Q: The target is ribosome-binding factor A, with the sequence: MAKESSRTYRVADQIQRELADILRSGVKDPRLPEMVTISDVSVSRDLSVATIYFTLVDKERRQDADFVLNRAAGFIRTELSRRIQLRSVPQLRFRYDDSIEKGEHIESLIQSALESDRYSRN

The starting antibody Fv is: VH: EVKLLESGPGLVAPSESLSITCTISGFKMSSSLFSWIRQPPGKGLEWLGVILTSGYTDFNSLFKSRLSITRDNSKSQVFLEMDSLQTDDTAMYYCAKIRGSNSREYWGQGTSVTVSS VL: EIVMTQSPKFMSTSIGDRVNITCKATQNVSFFVTWYQQKPGQSPQALIFLADDRFTGVPARFTGSGSGTDFTLTINNVKSEDLADYFCLQDSDNEFTFGSGTKLEIK

The two are predicted to dock like this:
Amino acid sequence: MAKESSRTYRVADQIQRELADILRSGVKDPRLPEMVTISDVSVSRDLSVATIYFTLVDKERRQDADFVLNRAAGFIRTELSRRIQLRSVPQLRFRYDDSIEKGEHIESLIQSALESDRYSRN
Amino acid sequence: EVKLLESGPGLVAPSESLSITCTISGFKMSSSLFSWIRQPPGKGLEWLGVILTSGYTDFNSLFKSRLSITRDNSKSQVFLEMDSLQTDDTAMYYCAKIRGSNSREYWGQGTSVTVSS
Amino acid sequence: EIVMTQSPKFMSTSIGDRVNITCKATQNVSFFVTWYQQKPGQSPQALIFLADDRFTGVPARFTGSGSGTDFTLTINNVKSEDLADYFCLQDSDNEFTFGSGTKLEIK
Repeated sequence: MAKESSRTYRVADQIQRELADILRSGVKDPRLPEMVTISDVSVSRDLSVATIYFTLVDKERRQDADFVLNRAAGFIRTELSRRIQLRSVPQLRFRYDDSIEKGEHIESLIQSALESDRYSRN
Repeated sequence: EVKLLESGPGLVAPSESLSITCTISGFKMSSSLFSWIRQPPGKGLEWLGVILTSGYTDFNSLFKSRLSITRDNSKSQVFLEMDSLQTDDTAMYYCAKIRGSNSREYWGQGTSVTVSS
Repeated sequence: EIVMTQSPKFMSTSIGDRVNITCKATQNVSFFVTWYQQKPGQSPQALIFLADDRFTGVPARFTGSGSGTDFTLTINNVKSEDLADYFCLQDSDNEFTFGSGTKLEIK
């Protein structure tokens, strides 16, 4: 149990490091937005699938990044296989990480509620 | 309500050009990707191409030399242009808002194009 | 070119049955398969993306499975409104190809 959990975290961490390098130097696609950052990697228990979470500064182009990265996943996986000493490299899928936007939305709702309460007291 | 509506010429003579306009309403198209797909009568679907938010395009290699896809966010429109039509280009033509992450796809009702002399 | 071989071409089934529709790719397409439903006289509607993820609003009785070259759309507890043509699409690279389709009839 602890051993299996530790292995998946080590694999995820190694994938995250290598993908950061691959995206910086290896993917030369003008359709890909600049400033794509890998925010997290989640690997399935059997190490067959890795979900790669990413962020970018220009949120309006998140769908461009999703499209380009997932269509390049096979190429990226091939590059990853040359850098990681695993018997089988997981299949890759990319997901936009919207956790920051969700946090900002919740704070906005709180501020609106506080402003409304302030006016109501008058 | 999200709507996509294709508008095209209906009938085109062989060797002529096709222009189809997809008019979008009910959402902000500036952050959305769009595809064009066609369906010949009684047959399956053929993907023609996609246009990204940046304006970059990618096309089915079989049609690439004859296709142009553009967008005008201020008019809420996406355009398909196809040159040198032949009778086997007869089909229903669709525009679609394709998914980013797990958002829903939306397809237009399609516009019929017949290539006949 | 990646060819998607879809089967069966035609299927007749009863309400409440379980139906499997398969697509086989000539090359490894990873998870990049989308399943579509096209009801008579309508435009296609997307059901499943990335092989096994349901689009918002799609009933849970539709499930997708597979990776690599073999993919399955499963319809559990078939309902009368499931009468349609079903298509797979691969989009793993620049060679986007649809399967030829499966016509599902309800007895």

A: Every structure and binding outcome here is a prediction, with no experimental measurement behind it.

Q: With the heavy chain (HC) and light chain (LC) each numbered sequentially, the first trial is LC Asn94Gly. What happens?

A: Predicted binding is essentially unchanged, so the starting design remains the current lead. This CDR-L3 asparagine only grazes target Arg71, whereas glycine makes a backbone hydrogen bond to it. Meanwhile, neighbouring LC Asp93 loses its own backbone bond to that arginine, so gain and loss may cancel.

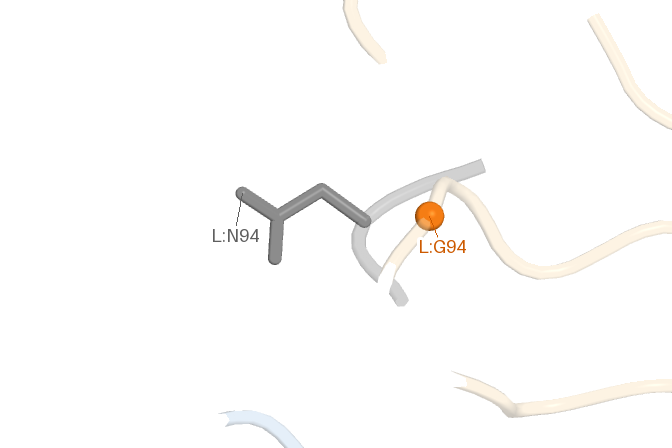
LC Asn94Gly is shown with the old binder laid onto the new pose, old residue gray and new orange, and no target residue (blue in other close-ups) near enough to draw. Dashes in these pictures mark polar contacts in a single prediction; the discussion ignores those that don't recur across predictions.

Q: What about LC Phe49Leu, in the framework?

A: The modelled interaction is about as strong as before, and the substitution is not kept. Phenylalanine just brushes target Arg95, and the smaller leucine has no steady contact with the target. The ring apparently contributes little.

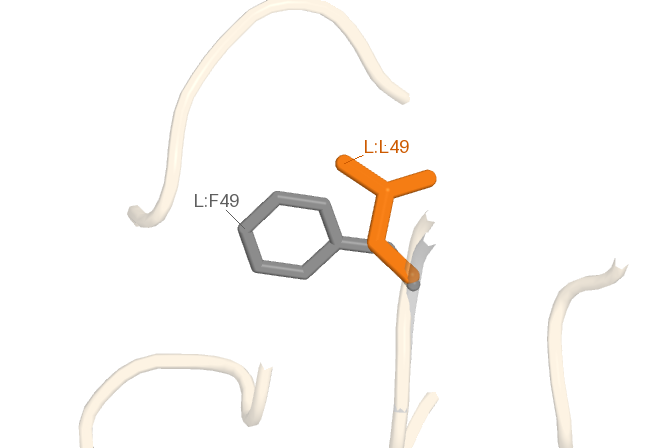
LC Phe49Leu is shown with the old binder overlaid on the new pose and no target residue close enough to draw.

Q: How does LC Asp93Glu fare in CDR-L3?

A: Predicted affinity holds level, so aspartate stays. Both residues hydrogen-bond to target Arg71 through their backbone, which probably explains why lengthening the acidic side chain makes so little difference.

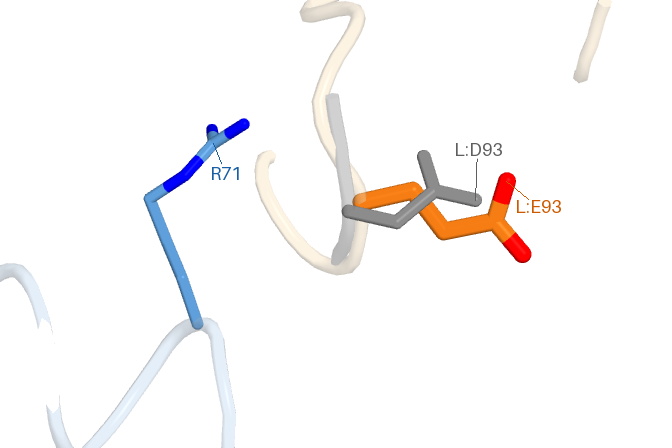
LC Asp93Glu is shown beside target Arg71.

Q: What does HC Leu52Ala do in CDR-H2?

A: The design is far less likely to bind, by the model, and leucine is retained. Leucine nestles against target Arg31, Asp64 and Phe67, spanning a loop and a helix. The alanine variant cannot be placed reliably, so its contacts are unknown, but a lone methyl group plausibly leaves much of that space unfilled.

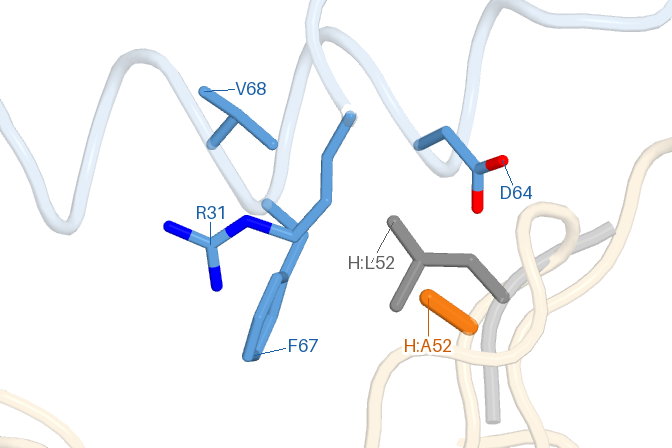
HC Leu52Ala is shown among target Arg31, Asp64, Phe67 and Val68.

Q: And HC Lys28Ser, in CDR-H1?

A: There is no real change in predicted binding, and the current lead stands. Lysine forms a salt bridge with Glu60 in a target loop, while serine makes no lasting contact. HC Ser30 picks up a hydrogen bond to the same glutamate, which may compensate, or the salt bridge may simply be worth little.

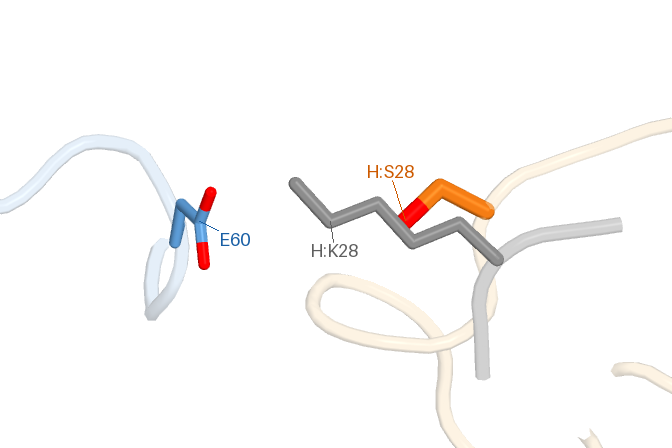
HC Lys28Ser appears with target Glu60.

Q: What comes of LC Asn28Asp, in CDR-L1?

A: Predicted affinity stays much the same, so this is not carried forward. Amide and acid alike only skim target Gln91, suggesting that the position is too peripheral for the added charge to matter.

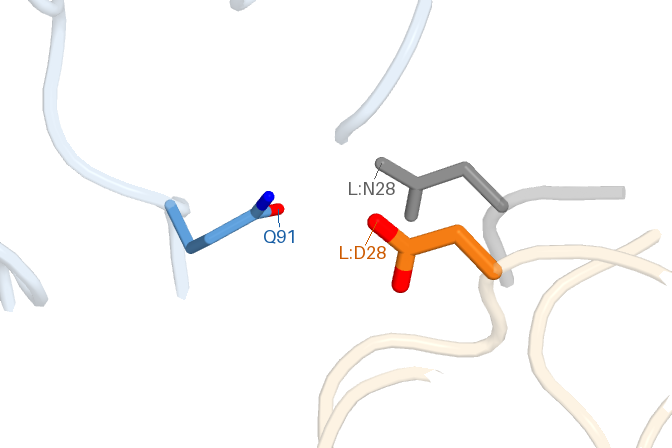
LC Asn28Asp is drawn with target Gln91.

Q: How does the trial of LC Phe96Tyr turn out?

A: By the model, the variant is about as likely to bind, and phenylalanine stays. Either ring at this CDR-L3 position rests against target Phe67 and Arg71. Tyrosine preserves the aromatic surface, and its hydroxyl appears to add nothing useful.

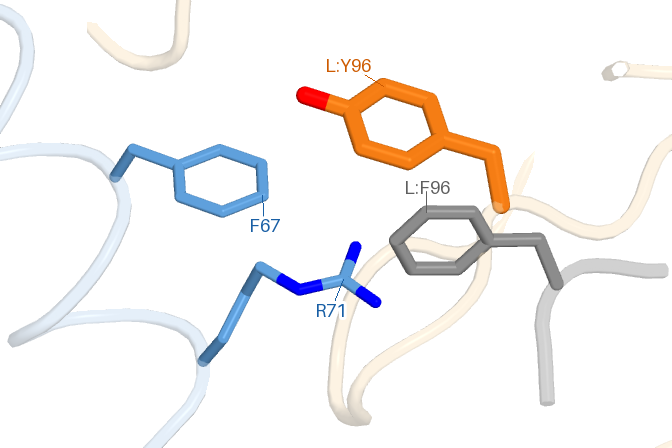
LC Phe96Tyr is shown with target Phe67 and Arg71.

Q: What is the effect of HC Ser31Gly, in CDR-H1?

A: Predicted binding is about the same, leaving the current lead in place. Serine lies against target Glu60, while glycine makes only glancing contact with target Glu60 and Gln63. The HC Lys28 salt bridge to that glutamate disappears, as does the contact between HC Leu33 and target Asp64. However, HC Ser54 gains a hydrogen bond to that aspartate, perhaps offsetting the losses.

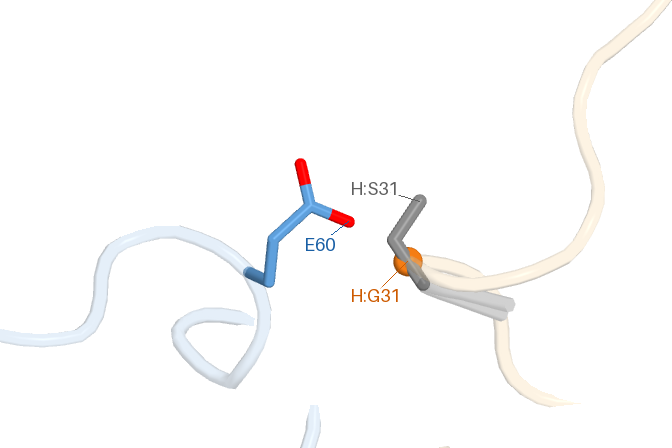
HC Ser31Gly is drawn next to target Glu60.

Q: What happens with HC Tyr56Phe, in CDR-H2?

A: The modelled interaction gets neither noticeably stronger nor weaker, and the substitution is set aside. Both rings sit against Pro30 and Arg31 in a target loop, so the tyrosine hydroxyl seems dispensable.

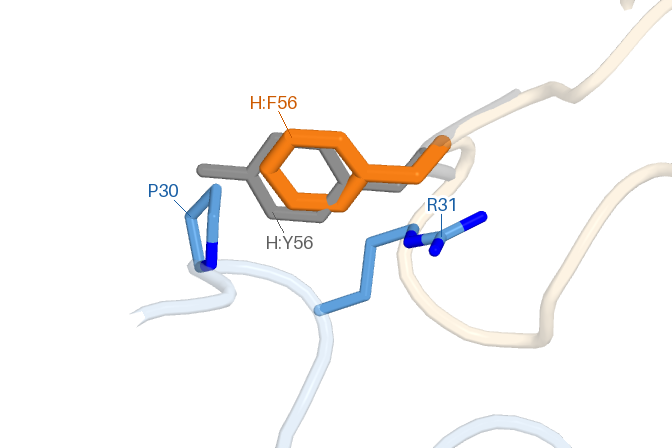
HC Tyr56Phe appears alongside target Pro30 and Arg31.

Q: And HC Ser103Asp, in CDR-H3?

A: Predicted affinity increases, and this variant becomes the current lead. Serine scarcely reaches Gln63 on the target helix, but aspartate forms a hydrogen bond with it. A carboxylate extends farther than serine's hydroxyl and is a good acceptor for a glutamine amide, which likely accounts for the gain.

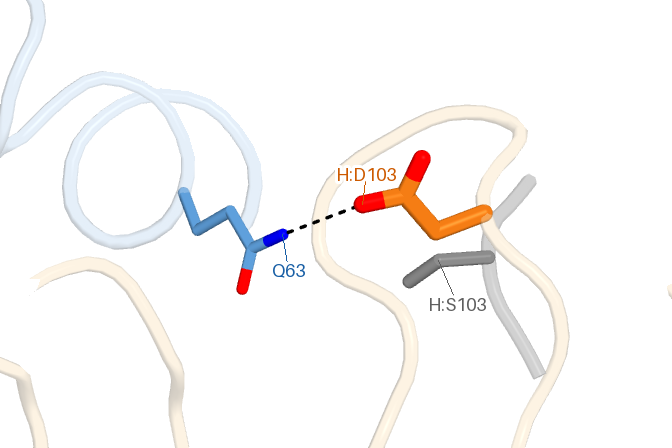
HC Ser103Asp is shown with target Gln63.

Q: On that background, what does HC Tyr56His do?

A: Predicted binding is improved, so HC His56 joins HC Asp103 in the current lead. The smaller, polar ring keeps tyrosine's contact with target Arg31 but gives up target Pro30. Target Arg71 also changes partners: it loses its salt bridge with HC Asp58 and settles against LC Asp91, forming both a salt bridge and a backbone hydrogen bond.

Phenylalanine at HC position 56 brings neither this rearrangement nor a gain, albeit on the earlier background. Histidine's benefit may therefore be indirect, coming from a better hold on target Arg71.

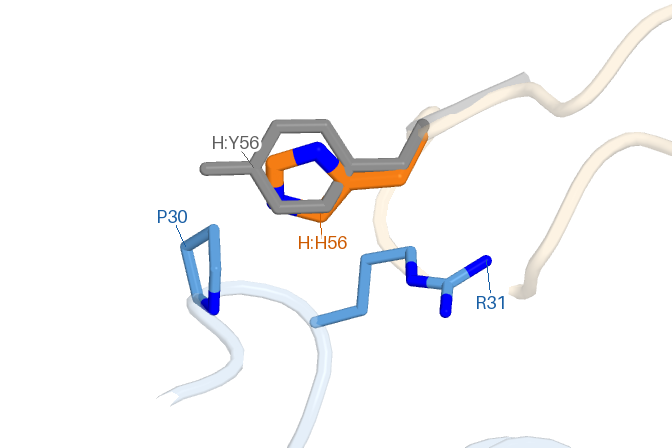
HC Tyr56His is drawn with target Pro30 and Arg31.

Q: How does HC Thr53Tyr fare, also in CDR-H2?

A: The modelled interaction gets much weaker, and threonine stays. In the current lead it fits against target Asp64 and hydrogen-bonds to target Arg61 and Asp64 through both backbone and side chain. The tyrosine variant has no trustworthy predicted arrangement. Its bulky ring probably fits poorly and carries the hydroxyl too far out to reproduce threonine's bonds.

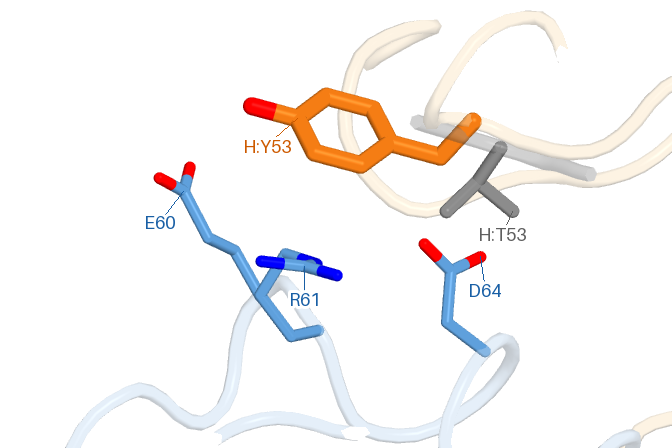
HC Thr53Tyr is shown among target Glu60, Arg61 and Asp64.

Q: What about LC Ser92Asp, in CDR-L3?

A: Predicted affinity decreases, so the substitution is dropped. Serine lightly touches target Asn70 and Arg71, and aspartate brushes only the arginine. The larger change is next door, where LC Asp91 loses its salt bridge, backbone hydrogen bond and packing with target Arg71, which returns to HC Asp58. An adjacent negative charge may disturb LC Asp91, and the reversal supports the idea that its pairing with the arginine is useful.

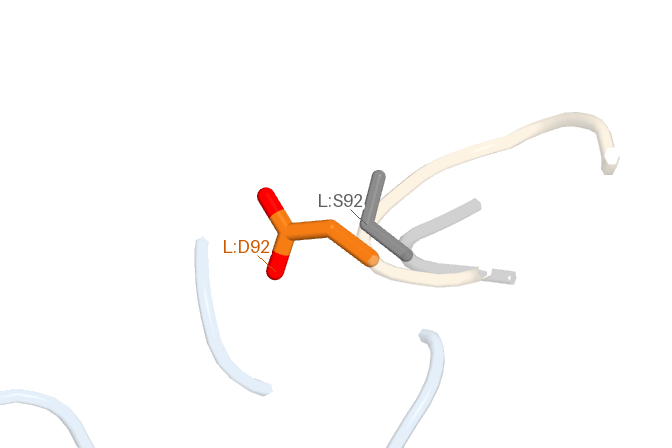
LC Ser92Asp is shown with no target residue near enough to draw.

Q: What does HC Leu33Met do in CDR-H1?

A: Predicted binding is sharply reduced, and the current lead stands. Like leucine, methionine lies against target Gln63 and Phe67, and it adds a backbone hydrogen bond to the glutamine, while HC Ile98 loses contact with target Phe67. These contacts do not explain so large a drop. The longer, more flexible side chain might be costly to hold in place, but that is conjecture.

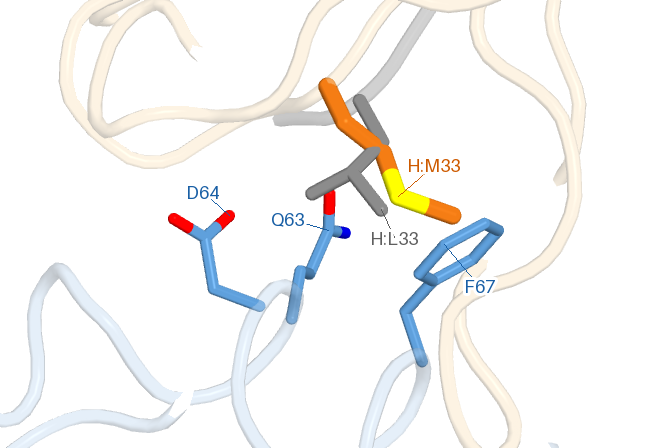
HC Leu33Met appears with target Gln63, Asp64 and Phe67.

Q: How does the trial of HC Leu52Asp go?

A: Predicted affinity falls steeply, so leucine is kept. The variant's position on the target is too uncertain for its contacts to be read. Replacing leucine's nonpolar contact with target Arg31, Asp64 and Phe67 would put a carboxylate near another acid and an aromatic ring, which the arginine apparently cannot offset. Together with the alanine result, this suggests a need for hydrophobic bulk.

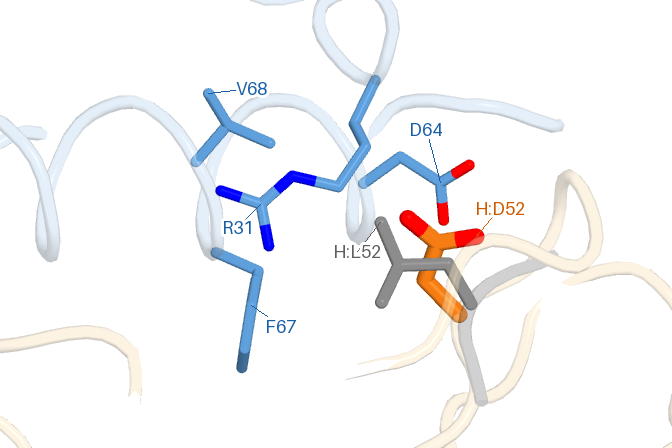
HC Leu52Asp is laid onto the earlier design's pose, with target Arg31, Asp64, Phe67 and Val68.

Q: And HC Leu33Ile?

A: The modelled interaction gets stronger, and isoleucine enters the current lead. It keeps leucine's contacts with target Gln63 and Phe67 and adds a backbone hydrogen bond to the glutamine. Elsewhere, HC Ile98 loses contact with target Phe67, and HC Asn102 gains a hydrogen bond to target Asp98.

Methionine shows the same backbone bond and the same loss with the opposite outcome, so neither explains the difference. Isoleucine's compact, beta-branched shape may seat the loop better, and the new HC Asn102 bond may contribute.

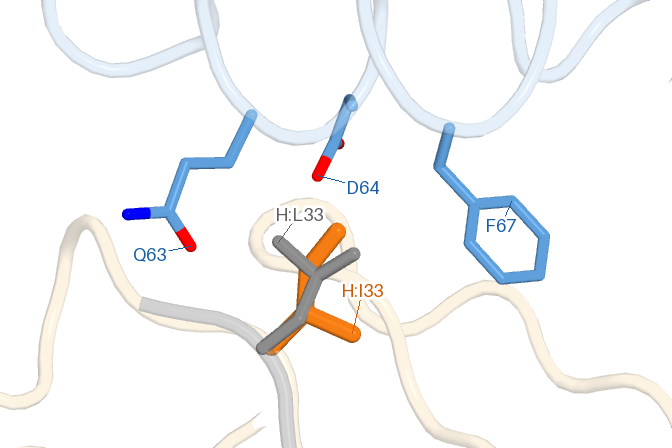
HC Leu33Ile appears with target Gln63, Asp64 and Phe67.

Q: What is the effect of LC Ser30Glu, in CDR-L1?

A: The design is less likely to bind, by the model, and serine is retained. Serine hydrogen-bonds to Gln91 on a target strand, whereas glutamate merely leans against it. The longer, charged side chain probably cannot match the geometry of the short hydroxyl.

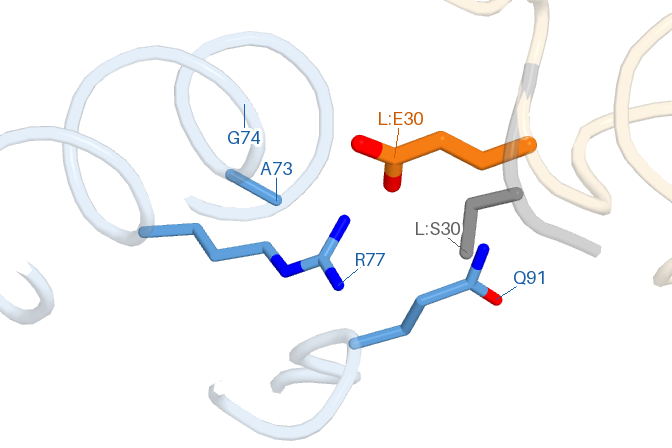
LC Ser30Glu is shown with target Ala73, Gly74, Arg77 and Gln91.

Q: Which design comes out best overall?

A: The one carrying HC Leu33Ile, HC Tyr56His and HC Ser103Asp, with the light chain unchanged. Its predicted binding is greatly improved over the start, and its interface is modelled with confidence. Its sequence is: VH: EVKLLESGPGLVAPSESLSITCTISGFKMSSSIFSWIRQPPGKGLEWLGVILTSGHTDFNSLFKSRLSITRDNSKSQVFLEMDSLQTDDTAMYYCAKIRGSNDREYWGQGTSVTVSS VL: EIVMTQSPKFMSTSIGDRVNITCKATQNVSFFVTWYQQKPGQSPQALIFLADDRFTGVPARFTGSGSGTDFTLTINNVKSEDLADYFCLQDSDNEFTFGSGTKLEIK

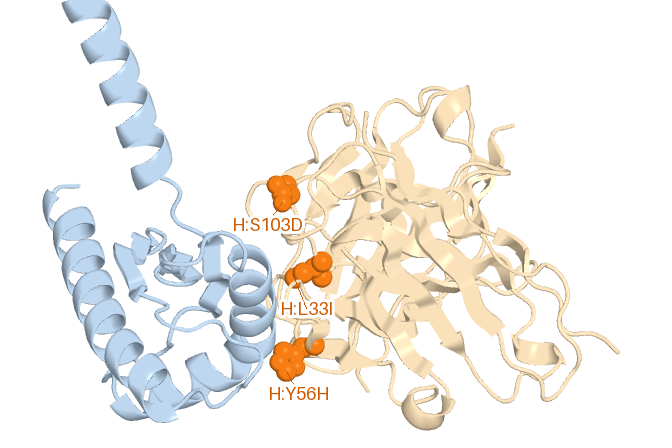
The whole final complex is shown with the target pale blue, the binder pale orange and the side chains that differ from the start as orange spheres.

Q: What does this target want from a binder?

A: The predictions favor a close fit to the target's helical stretch from Gln63 to Arg71, with nonpolar side chains around target Phe67. That means leucine at HC 52, isoleucine at HC 33 and an aromatic ring such as phenylalanine or tyrosine at LC 96.

Around that core, they favor compact polar residues: HC Thr53 for target Arg61 and Asp64, HC Asp103 for target Gln63, and LC Ser30 for target Gln91. They also prefer HC His56 against target Arg31, with LC Asp91 holding target Arg71.

The substitutions tried at HC 28 and 31 and at LC 28, 49, 93 and 94 make little predicted difference. The models argue most strongly against a small or acidic residue at HC 52, a bulky ring at HC 53 and methionine at HC 33, and they also disfavor aspartate at LC 92 and glutamate at LC 30.